# Nanobody variants against DNA-binding protein 7D from *Sulfolobus acidocaldarius*

The target is DNA-binding protein 7D from *Sulfolobus acidocaldarius*.

Target sequence: MRGSHHHHHHGSVKVKFLLNGEEKEVDTSKIRDVSRQGKNVKFLYNDNGKYGAGNVDEKDAPKELLDMLARAEREKKLN

Starting nanobody, numbered sequentially from its first residue: EVQLVESGGGVVQPGGSLRLSCVASRIIPRLEFVAWYRQTPGNQRDWLATIYSGGDTDYADSVKGRFTVSRDNAKNTVYLQMNSLRPEDTALYYCRDFLNNYWGQGTLVTVSS

Folding the sequences together gives this model.
Amino acid sequence: MRGSHHHHHHGSVKVKFLLNGEEKEVDTSKIRDVSRQGKNVKFLYNDNGKYGAGNVDEKDAPKELLDMLARAEREKKLN
Amino acid sequence: EVQLVESGGGVVQPGGSLRLSCVASRIIPRLEFVAWYRQTPGNQRDWLATIYSGGDTDYADSVKGRFTVSRDNAKNTVYLQMNSLRPEDTALYYCRDFLNNYWGQGTLVTVSS
């Protein structure tokens, strides 16, 4: 039953990144904030009540992370 | 060069208040993801409060209602207002800039009668 119309219910979007040289993966549902730094997308996630930070090249960022970035950029106060 | 400086710690009686500051150097143009932590000897740093890039905040249950985190972007500064202080709030207080992974050196708060 691959490709059911419940894709958004069964799958989770993961962000793969390096933390201290090791590959790590975080579900976008755990991401609390996102910011751009140059060509990188930096993000803050909650890991069982403890914050962690991740960083991915924009070209490697999944759509869900880029959508979060766009929302965060709209919510910042502009000068 | 020092990137973050905490200040405002000191000795205060139970029930008192302090306001801590976390000031970024000019090489950090904007503090975005900032959290406050505290540490007692022999223990890990405990998370207390976070201010997000859009201005929303979160608090640990132990400080909710007593502590308030805020930001002044014109001064590139994040504050921690601590009210109704208790002896168990005695600790070294740190701010952390998650965007650049900087920590300050800490400011000591002592709550003692």

None of the proteins described here was made or tested in a laboratory; the structures and the effects on binding are all computed predictions.

## Threonine in place of Glu32 and tyrosine in place of Leu99

The first variant carried two changes. Glu32, in the nanobody's first CDR loop (CDR1), formed a salt bridge with the target's Lys76, on a helix, and a hydrogen bond to the target's Ser35, on a strand. Leu99, in CDR3, packed against the target's Lys42 and hydrogen-bonded to it through its own backbone.

The pair underperformed the starting design in silico, so the start remained the incumbent. The model did not settle on a reliable arrangement, and no new contacts can be read. One likely factor is charge: threonine has none to offer Lys76. The tyrosine's share cannot be separated out.

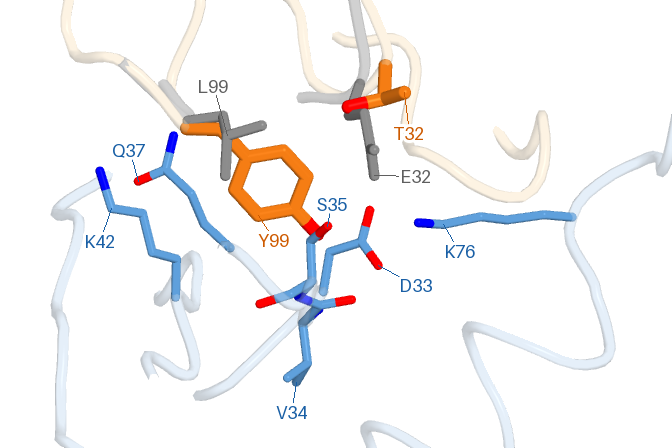
Threonine in place of Glu32 and tyrosine in place of Leu99, laid onto the earlier design's pose, with old side chains in gray, new ones in orange and target residues, including Ser35, Lys42 and Lys76, in blue. Here and below, any dashes link polar atoms that lie close in one sampled model; only those that persist from model to model count as bonds in the text.

## Isoleucine in place of Leu99

This variant changed only Leu99, the CDR3 residue that sat against the target's Lys42 and held it with a backbone hydrogen bond. Isoleucine is also greasy and of the same size, but branches differently.

Computed binding went down, and the incumbent stayed. The predicted pose was again too uncertain to show what Ile99 touched. Because the two side chains are so alike in chemistry, shape is the likelier cause, though no contact confirms it.

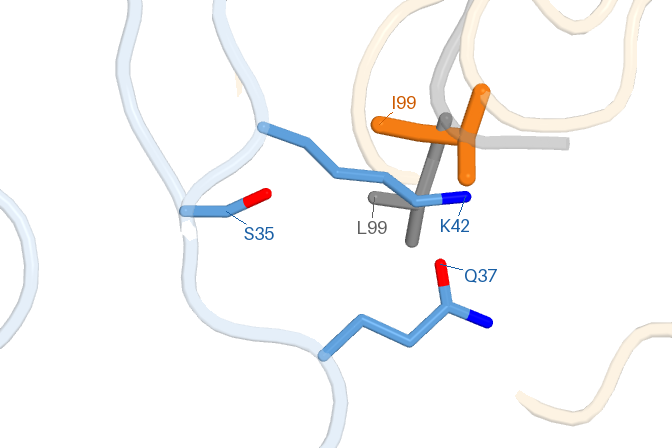
Isoleucine in place of Leu99, shown with the target's Ser35, Gln37 and Lys42.

## Tryptophan in place of Phe33

Phe33, in CDR1, packed against a run of target strand residues: Asp33, Val34, Ser35, Phe43 and Leu44. The single change put a larger aromatic side chain there, one that can also form a hydrogen bond.

The result was a large predicted gain, and this variant became the incumbent. Trp33 kept every one of the old packing contacts, added Lys42, and formed a hydrogen bond to the target's Asp33. Tryptophan probably suited the site because it combines a broad aromatic surface with a polar group that can pair with an acidic neighbor.

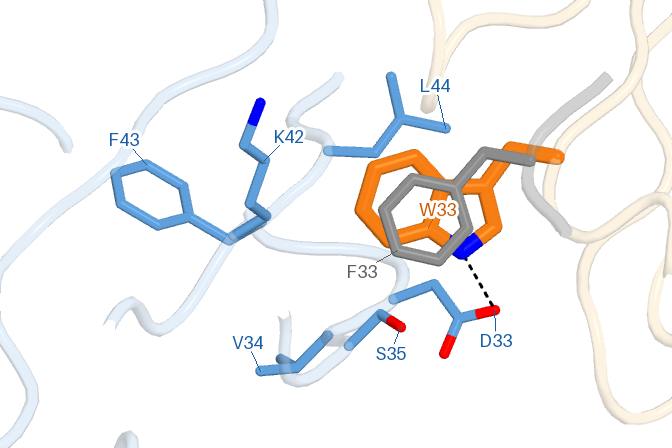
Tryptophan in place of Phe33, shown with the target's Asp33, Val34, Ser35, Lys42, Phe43 and Leu44.

## Valine in place of Phe98 and asparagine in place of Leu99

Both changes fell in CDR3. Phe98 packed against the target's Leu44 and Tyr51, while its neighbor Leu99 lay against Lys42. Valine is smaller than phenylalanine and has no ring; asparagine is polar where leucine is greasy.

By the model, this variant was much less likely to bind, and the incumbent with Trp33 was kept. No trustworthy pose emerged, so the new contacts are unknown. The loss is in keeping with giving up hydrophobic surface at two adjacent positions, but the two changes were not tested apart.

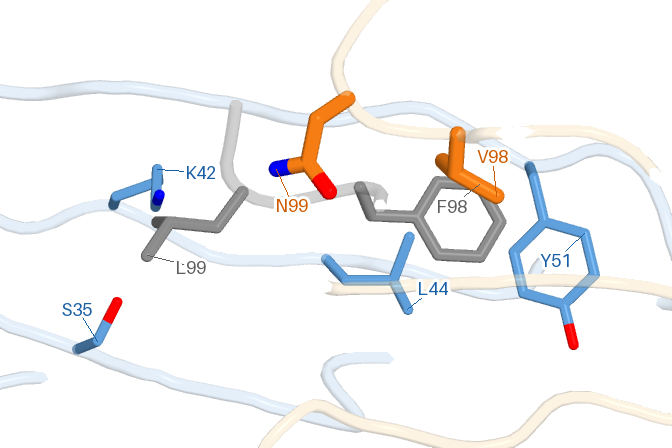
Valine in place of Phe98 and asparagine in place of Leu99, shown with the target's Ser35, Lys42, Leu44 and Tyr51.

## Glutamine in place of Ser53 and tryptophan in place of Phe98

Ser53, in CDR2, hydrogen-bonded to the target's Asp33 through both its backbone and its side chain, and also rested against Lys76. Phe98 still packed against Leu44 and Tyr51. The variant lengthened the first side chain and enlarged the second.

Predicted affinity decreased sharply, leaving the incumbent in place. Gln53 kept both kinds of hydrogen bond to Asp33, packed against that residue, and reached the backbone of Val34 with its side chain. Trp98 touched Leu44 and Ala53 but no longer Tyr51, and the nanobody's Thr50 lost its hydrogen bond and packing with Tyr51 as well. Losing hold of Tyr51 may explain the drop, but which change caused it is unclear.

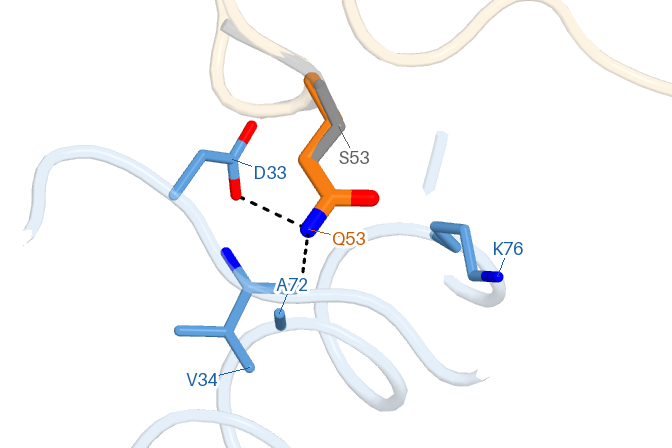
Glutamine in place of Ser53, shown with the target's Asp33, Val34, Ala72 and Lys76.

## Phenylalanine in place of Leu99

Position 99 was changed alone once more. In the incumbent, Leu99 packed only against the target's Lys42. The new side chain was aromatic and larger, yet still free of polar groups.

This variant far outperformed the incumbent in silico and replaced it. Phe99 spread over Ser35, Gln37 and Lys42, and its backbone hydrogen-bonded to Lys42. The nanobody's Trp33 lost its contact with Ser35 in the process. A flat aromatic ring probably covered this patch, including the greasy part of the lysine chain, better than leucine could.

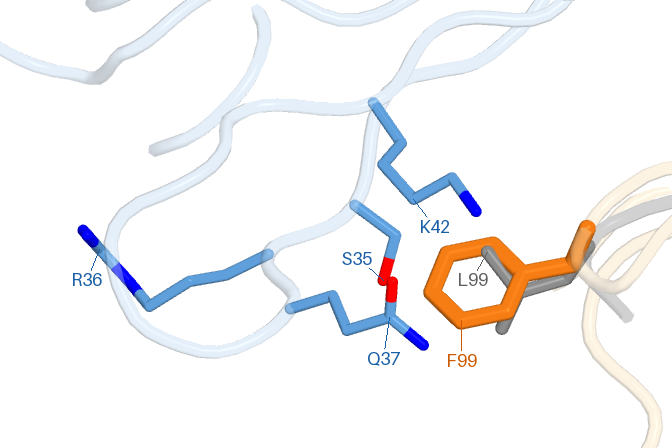
Phenylalanine in place of Leu99, shown with the target's Ser35, Arg36, Gln37 and Lys42.

## Isoleucine in place of Phe99

Here the new Phe99, with its packing on Ser35, Gln37 and Lys42 and its backbone hydrogen bond to Lys42, gave way to a branched side chain without a ring.

The model put this variant far below the incumbent, which was retained. Ile99 packed only against Gln37, though the backbone hydrogen bond to Lys42 survived and Trp33 regained its contact with Ser35. The smaller, non-aromatic side chain apparently covered too little of the target, and the backbone bond did not make up for it.

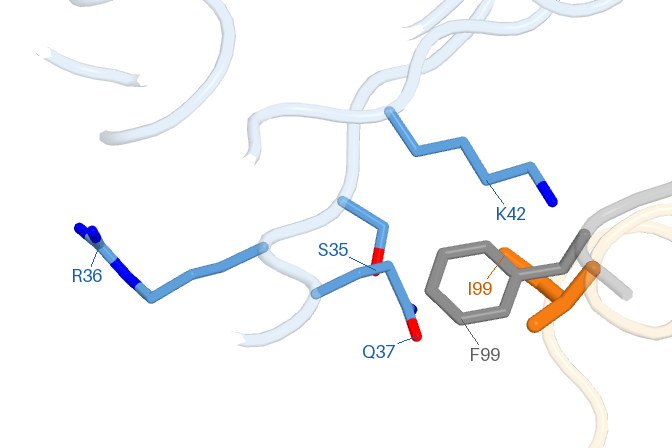
Isoleucine in place of Phe99, shown with the target's Ser35, Arg36, Gln37 and Lys42.

## Tryptophan in place of Phe99

The same CDR3 residue was then swapped for the largest aromatic side chain. Phe99 was still resting on the target's Ser35, Gln37 and Lys42, with its backbone bonded to Lys42.

There was a predicted loss, and Phe99 stayed in the incumbent. Trp99 nevertheless made the same contacts as its predecessor, backbone hydrogen bond included. The contacts therefore do not explain the result; the extra bulk may have fitted less comfortably, but nothing listed shows it.

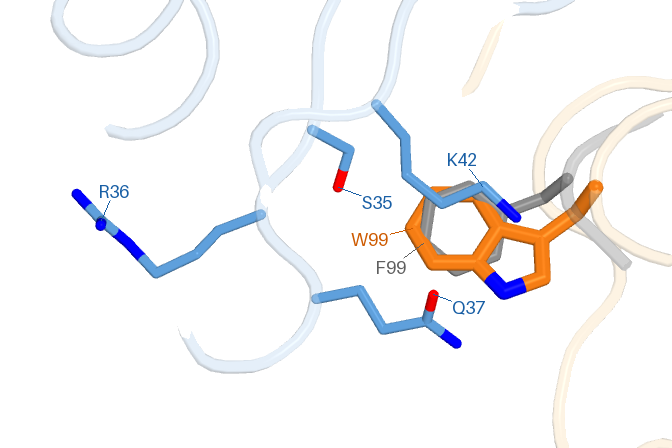
Tryptophan in place of Phe99, shown with the target's Ser35, Arg36, Gln37 and Lys42.

## Tyrosine in place of Trp33 and glutamine in place of Asp58

Trp33 hydrogen-bonded to the target's Asp33 and packed against Asp33, Val34, Lys42, Phe43 and Leu44. Asp58, in CDR2, formed a salt bridge with the target's Arg32. This variant put a smaller aromatic residue at the first position and an uncharged one at the second.

Computed binding went down by a wide margin, so neither change was carried forward. The model offered no dependable pose. Glutamine cannot form a salt bridge with Arg32, which probably cost something, but tyrosine at 33 may have contributed too.

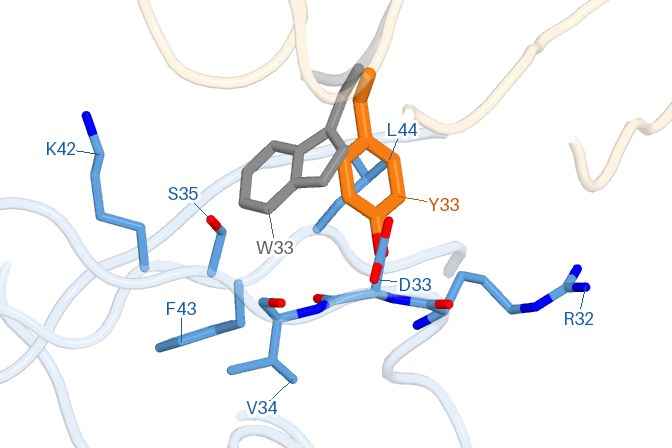
Tyrosine in place of Trp33, laid onto the earlier design's pose, shown with target residues including Asp33, Val34, Phe43 and Leu44.

## Tyrosine in place of Phe99

Phe99, packed on Ser35, Gln37 and Lys42, was next replaced by its closest aromatic relative, which adds a hydroxyl group.

The variant was less likely to bind, by the model, and the incumbent held. Tyr99 kept its packing on Gln37 and Lys42 and its backbone hydrogen bond to Lys42, and its side chain gained a hydrogen bond to the backbone of the target's Arg36. Its contact with Ser35 disappeared. The added polar group perhaps suited this patch less well than a plain ring, despite the bond it made.

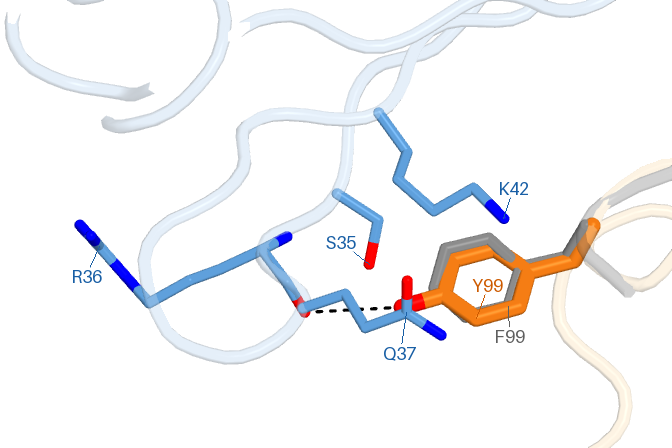
Tyrosine in place of Phe99, shown with the target's Ser35, Arg36, Gln37 and Lys42.

## Tyrosine in place of Phe98

The same exchange was made one residue earlier in CDR3, where Phe98 packed against the target's Leu44 and Tyr51.

Predicted affinity was essentially unchanged, and the incumbent kept its phenylalanine. Tyr98 packed against the same two residues, and elsewhere the nanobody's Arg30 came to rest on the target's Lys76. An aromatic ring was present either way, which probably accounts for the near tie.

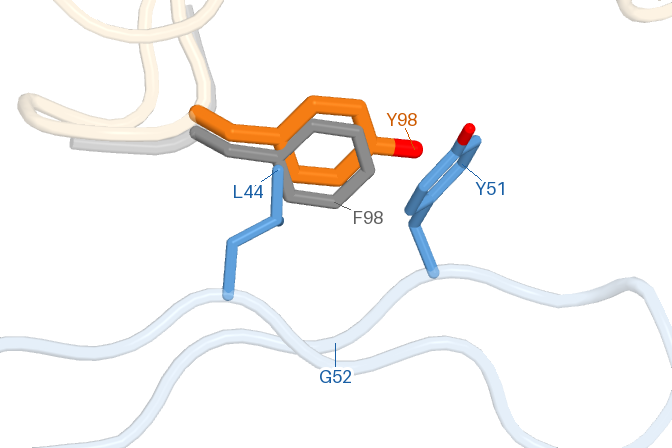
Tyrosine in place of Phe98, shown with the target's Leu44, Tyr51 and Gly52.

## Tyrosine in place of Thr50

Thr50, in CDR2, both hydrogen-bonded to the target's Tyr51 and packed against it. The change replaced this small polar residue with a large aromatic one.

A large predicted loss followed, and Thr50 was kept. Tyr50 packed against Leu44 and Tyr51 but made no hydrogen bond. Other nanobody residues gained contacts: Arg30 with Lys76, Asp58 with Tyr51 through a hydrogen bond, and Phe98 with Gly52. The contact changes alone do not account for so large a drop; the side chain's bulk is a possible cause.

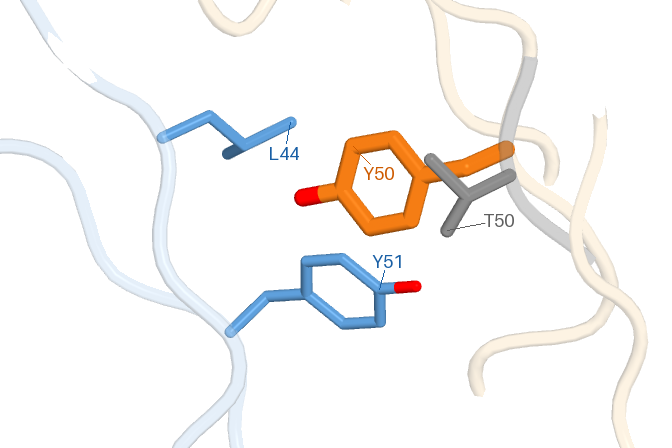
Tyrosine in place of Thr50, shown with the target's Leu44 and Tyr51.

## Leucine in place of Tyr52 and glutamate in place of Phe98

Tyr52, in CDR2, hydrogen-bonded to the target's Arg32 and Tyr51 and packed against Arg32, Asp33, Leu44 and Tyr51. Phe98 shared Leu44 and Tyr51 with it. One change removed a ring and its hydroxyl; the other put a negative charge where a greasy ring had been.

The variant underperformed the incumbent heavily in silico and was dropped. Its pose could not be predicted with any assurance. A charge beside Leu44 and Tyr51 looks unfavorable, as does losing tyrosine's hydrogen bonds, but the test does not divide the blame.

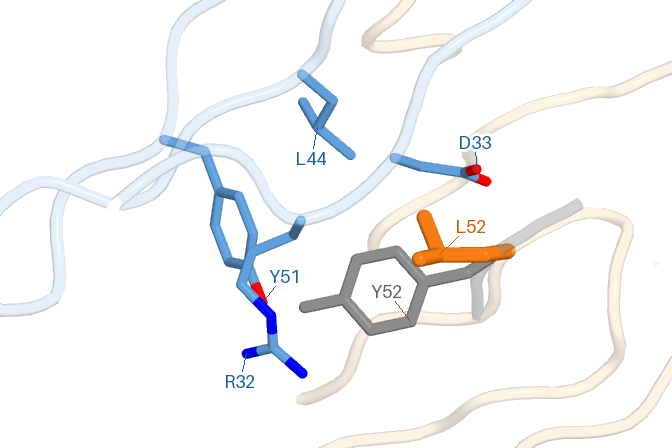
Leucine in place of Tyr52, laid onto the earlier design's pose, shown with the target's Arg32, Asp33, Leu44 and Tyr51.

## Leucine in place of Glu32 and glutamine in place of Asn100

Glu32 still held the target's Lys76 by a salt bridge and Ser35 by a hydrogen bond. Asn100, in CDR3, made only marginal contact with the target's Gln37.

By the model, binding became much less likely, and the incumbent was unchanged. Neither Leu32 nor Gln100 kept a stable contact with the target. Phe98 picked up Gly52, while Tyr52 lost its hydrogen bond to Arg32. Leucine has no charge with which to pair with Lys76, a probable part of the loss, although glutamine's effect was not isolated.

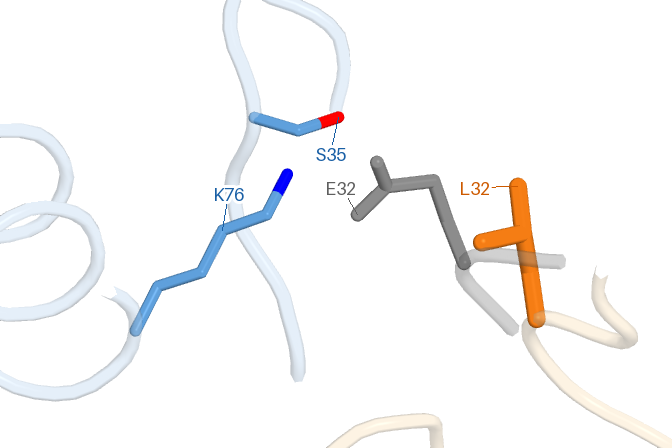
Leucine in place of Glu32, shown with the target's Ser35 and Lys76.

## Isoleucine in place of Arg30 and aspartate in place of Thr50

Arg30, in CDR1, had no lasting contact with the target in the incumbent. Thr50 had its hydrogen bond and packing with the target's Tyr51. The variant removed a positive charge at one position and introduced a negative one at the other.

Predicted affinity fell a long way, and both original residues were retained. The contacts could not be resolved with confidence. Aspartate may have placed an unpaired charge against Tyr51, but the loss belongs to the pair.

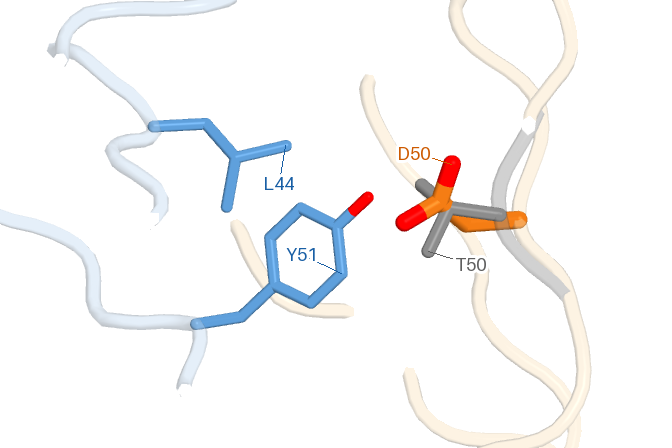
Aspartate in place of Thr50, laid onto the earlier design's pose, shown with the target's Leu44 and Tyr51.

## Glycine in place of Ser53 and tryptophan in place of Phe98

In the incumbent, Ser53 met the target's Asp33 through hydrogen bonds from its backbone and its side chain, and Phe98 packed against Leu44 and Tyr51. Glycine removed the first side chain altogether, while tryptophan enlarged the second.

Computed binding went up, and this variant became the incumbent. Gly53 kept the backbone hydrogen bond to Asp33. Trp98 packed against Leu44, Tyr51, Gly52 and Ala53; elsewhere, Arg30 touched Lys76 and the nanobody's framework residue Trp47 reached Gly49. The wider aromatic surface at 98 probably helped, but glycine may have mattered as well.

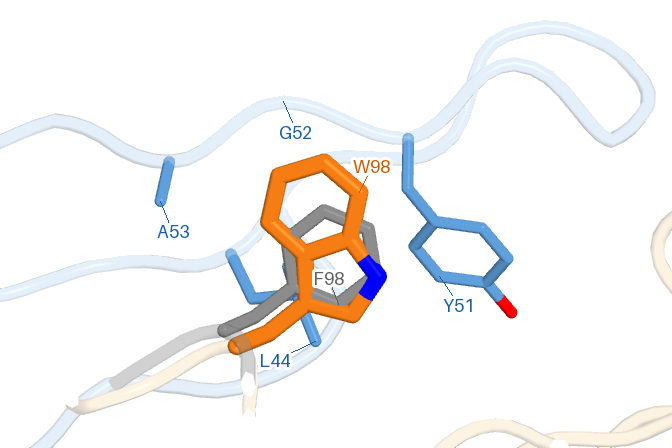
Tryptophan in place of Phe98, shown with the target's Leu44, Tyr51, Gly52 and Ala53.

## Phenylalanine in place of Trp33 and leucine in place of Phe99

This variant returned two positions to their starting residues. Trp33 hydrogen-bonded to the target's Asp33 and packed against Asp33, Val34, Lys42, Phe43 and Leu44; Phe99 covered Ser35, Gln37 and Lys42, with a backbone hydrogen bond to Lys42.

The model predicted a large loss, so Trp33 and Phe99 remained. It gave no firm pose for the variant. Less aromatic surface at both positions is a reasonable explanation, and it agrees with the earlier single changes in the opposite direction.

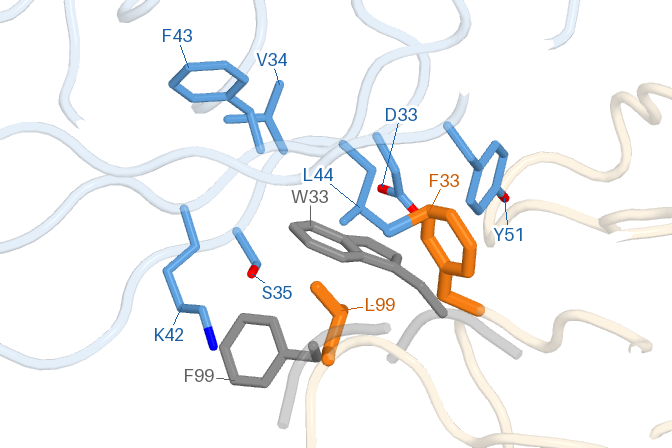
Phenylalanine in place of Trp33 and leucine in place of Phe99, shown with target residues including Asp33, Ser35, Lys42 and Phe43.

## Tyrosine in place of Thr57

Thr57, in CDR2, lay at the edge of the interface and only grazed the target's Arg32. The change gave it a much larger aromatic side chain.

Computed binding was about the same, and the incumbent kept Thr57. Tyr57 also did no more than brush Arg32. With so little contact before or after, a neutral result is unsurprising.

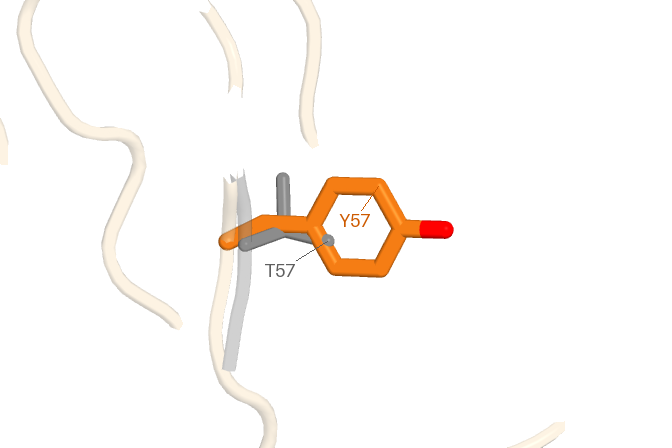
Tyrosine in place of Thr57, with no target residue close enough to be drawn.

## Phenylalanine in place of Glu32 and phenylalanine in place of Tyr52

Glu32 now contacted the target through its salt bridge with Lys76. Tyr52 packed against Arg32, Asp33, Leu44 and Tyr51 and hydrogen-bonded to Tyr51. Both changes removed polar groups and left an aromatic ring.

The variant fell far short of the incumbent in silico and was not adopted. Phe32 packed against Ser35 and Lys76, and Phe52 preserved all of Tyr52's packing without the hydrogen bond. Asp58 gained a hydrogen bond to Tyr51, but Arg30 lost its contact with Lys76 and Trp47 its contact with Gly49. Losing the salt bridge and hydrogen bond together probably outweighed the retained packing.

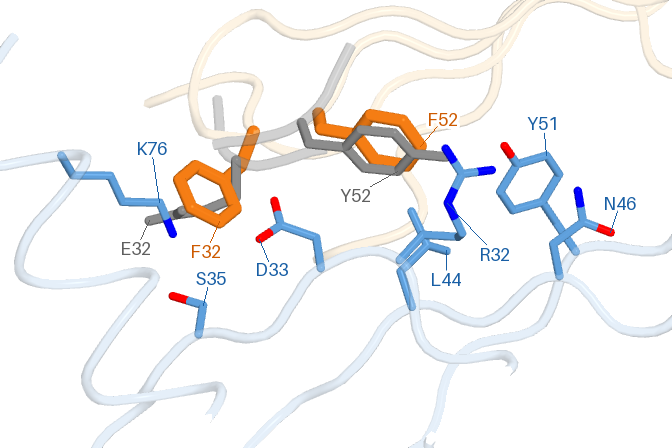
Phenylalanine in place of Glu32 and of Tyr52, shown with target residues including Arg32, Asp33, Leu44, Tyr51 and Lys76.

## The best design

The last incumbent, and so the best design overall, carried Trp33, Gly53, Trp98 and Phe99. It was predicted to bind far better than the start.

Best nanobody: EVQLVESGGGVVQPGGSLRLSCVASRIIPRLEWVAWYRQTPGNQRDWLATIYGGGDTDYADSVKGRFTVSRDNAKNTVYLQMNSLRPEDTALYYCRDWFNNYWGQGTLVTVSS

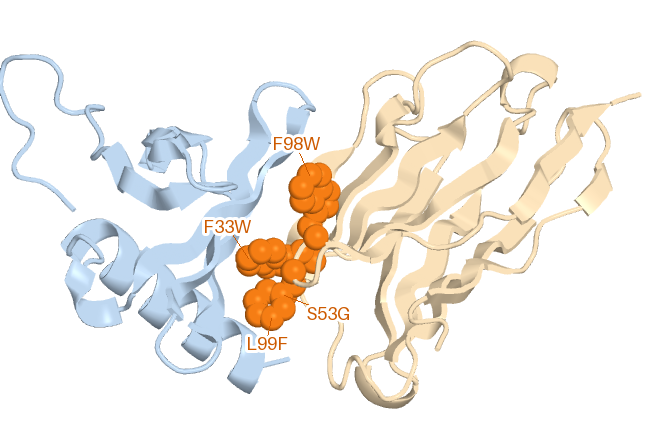
The whole final complex, with the target in pale blue, the nanobody in pale orange and the side chains that differ from the start as orange spheres.

## What this target wants from a binder

The predictions favor broad aromatic side chains along the target's strands, framed by a few well-placed charges. At nanobody position 33, tryptophan was much better than phenylalanine when changed alone, packing over Asp33 to Leu44 and bonding to Asp33. Tyrosine there was tried only alongside another change, so its poor showing is less certain.

Position 99 favors phenylalanine against Ser35, Gln37 and Lys42. Leucine and isoleucine were far weaker, and tryptophan and tyrosine were also worse, so being aromatic is not enough. Position 98 also wants an aromatic: phenylalanine and tyrosine were equivalent, and tryptophan did well beside Gly53 but poorly in an earlier background beside Gln53. Valine and glutamate appeared only in losing pairs.

Polar partners matter too. Glu32 faces Lys76, and each variant that removed its charge lost, though always with a second change present. Asp58 facing Arg32 and Tyr52 bonding to Tyr51 carry the same caveat. Thr50 is better supported, since tyrosine alone was strongly unfavorable there; aspartate failed only in a pair. At 53, a backbone hydrogen bond to Asp33 seems sufficient, so glycine is acceptable, although its own effect was never isolated.

Position 57 appears to offer little to gain. Overall, the predictions advise against trimming the aromatics at 33, 98 and 99, adding bulk at 50, or giving up the charges at 32 and 58.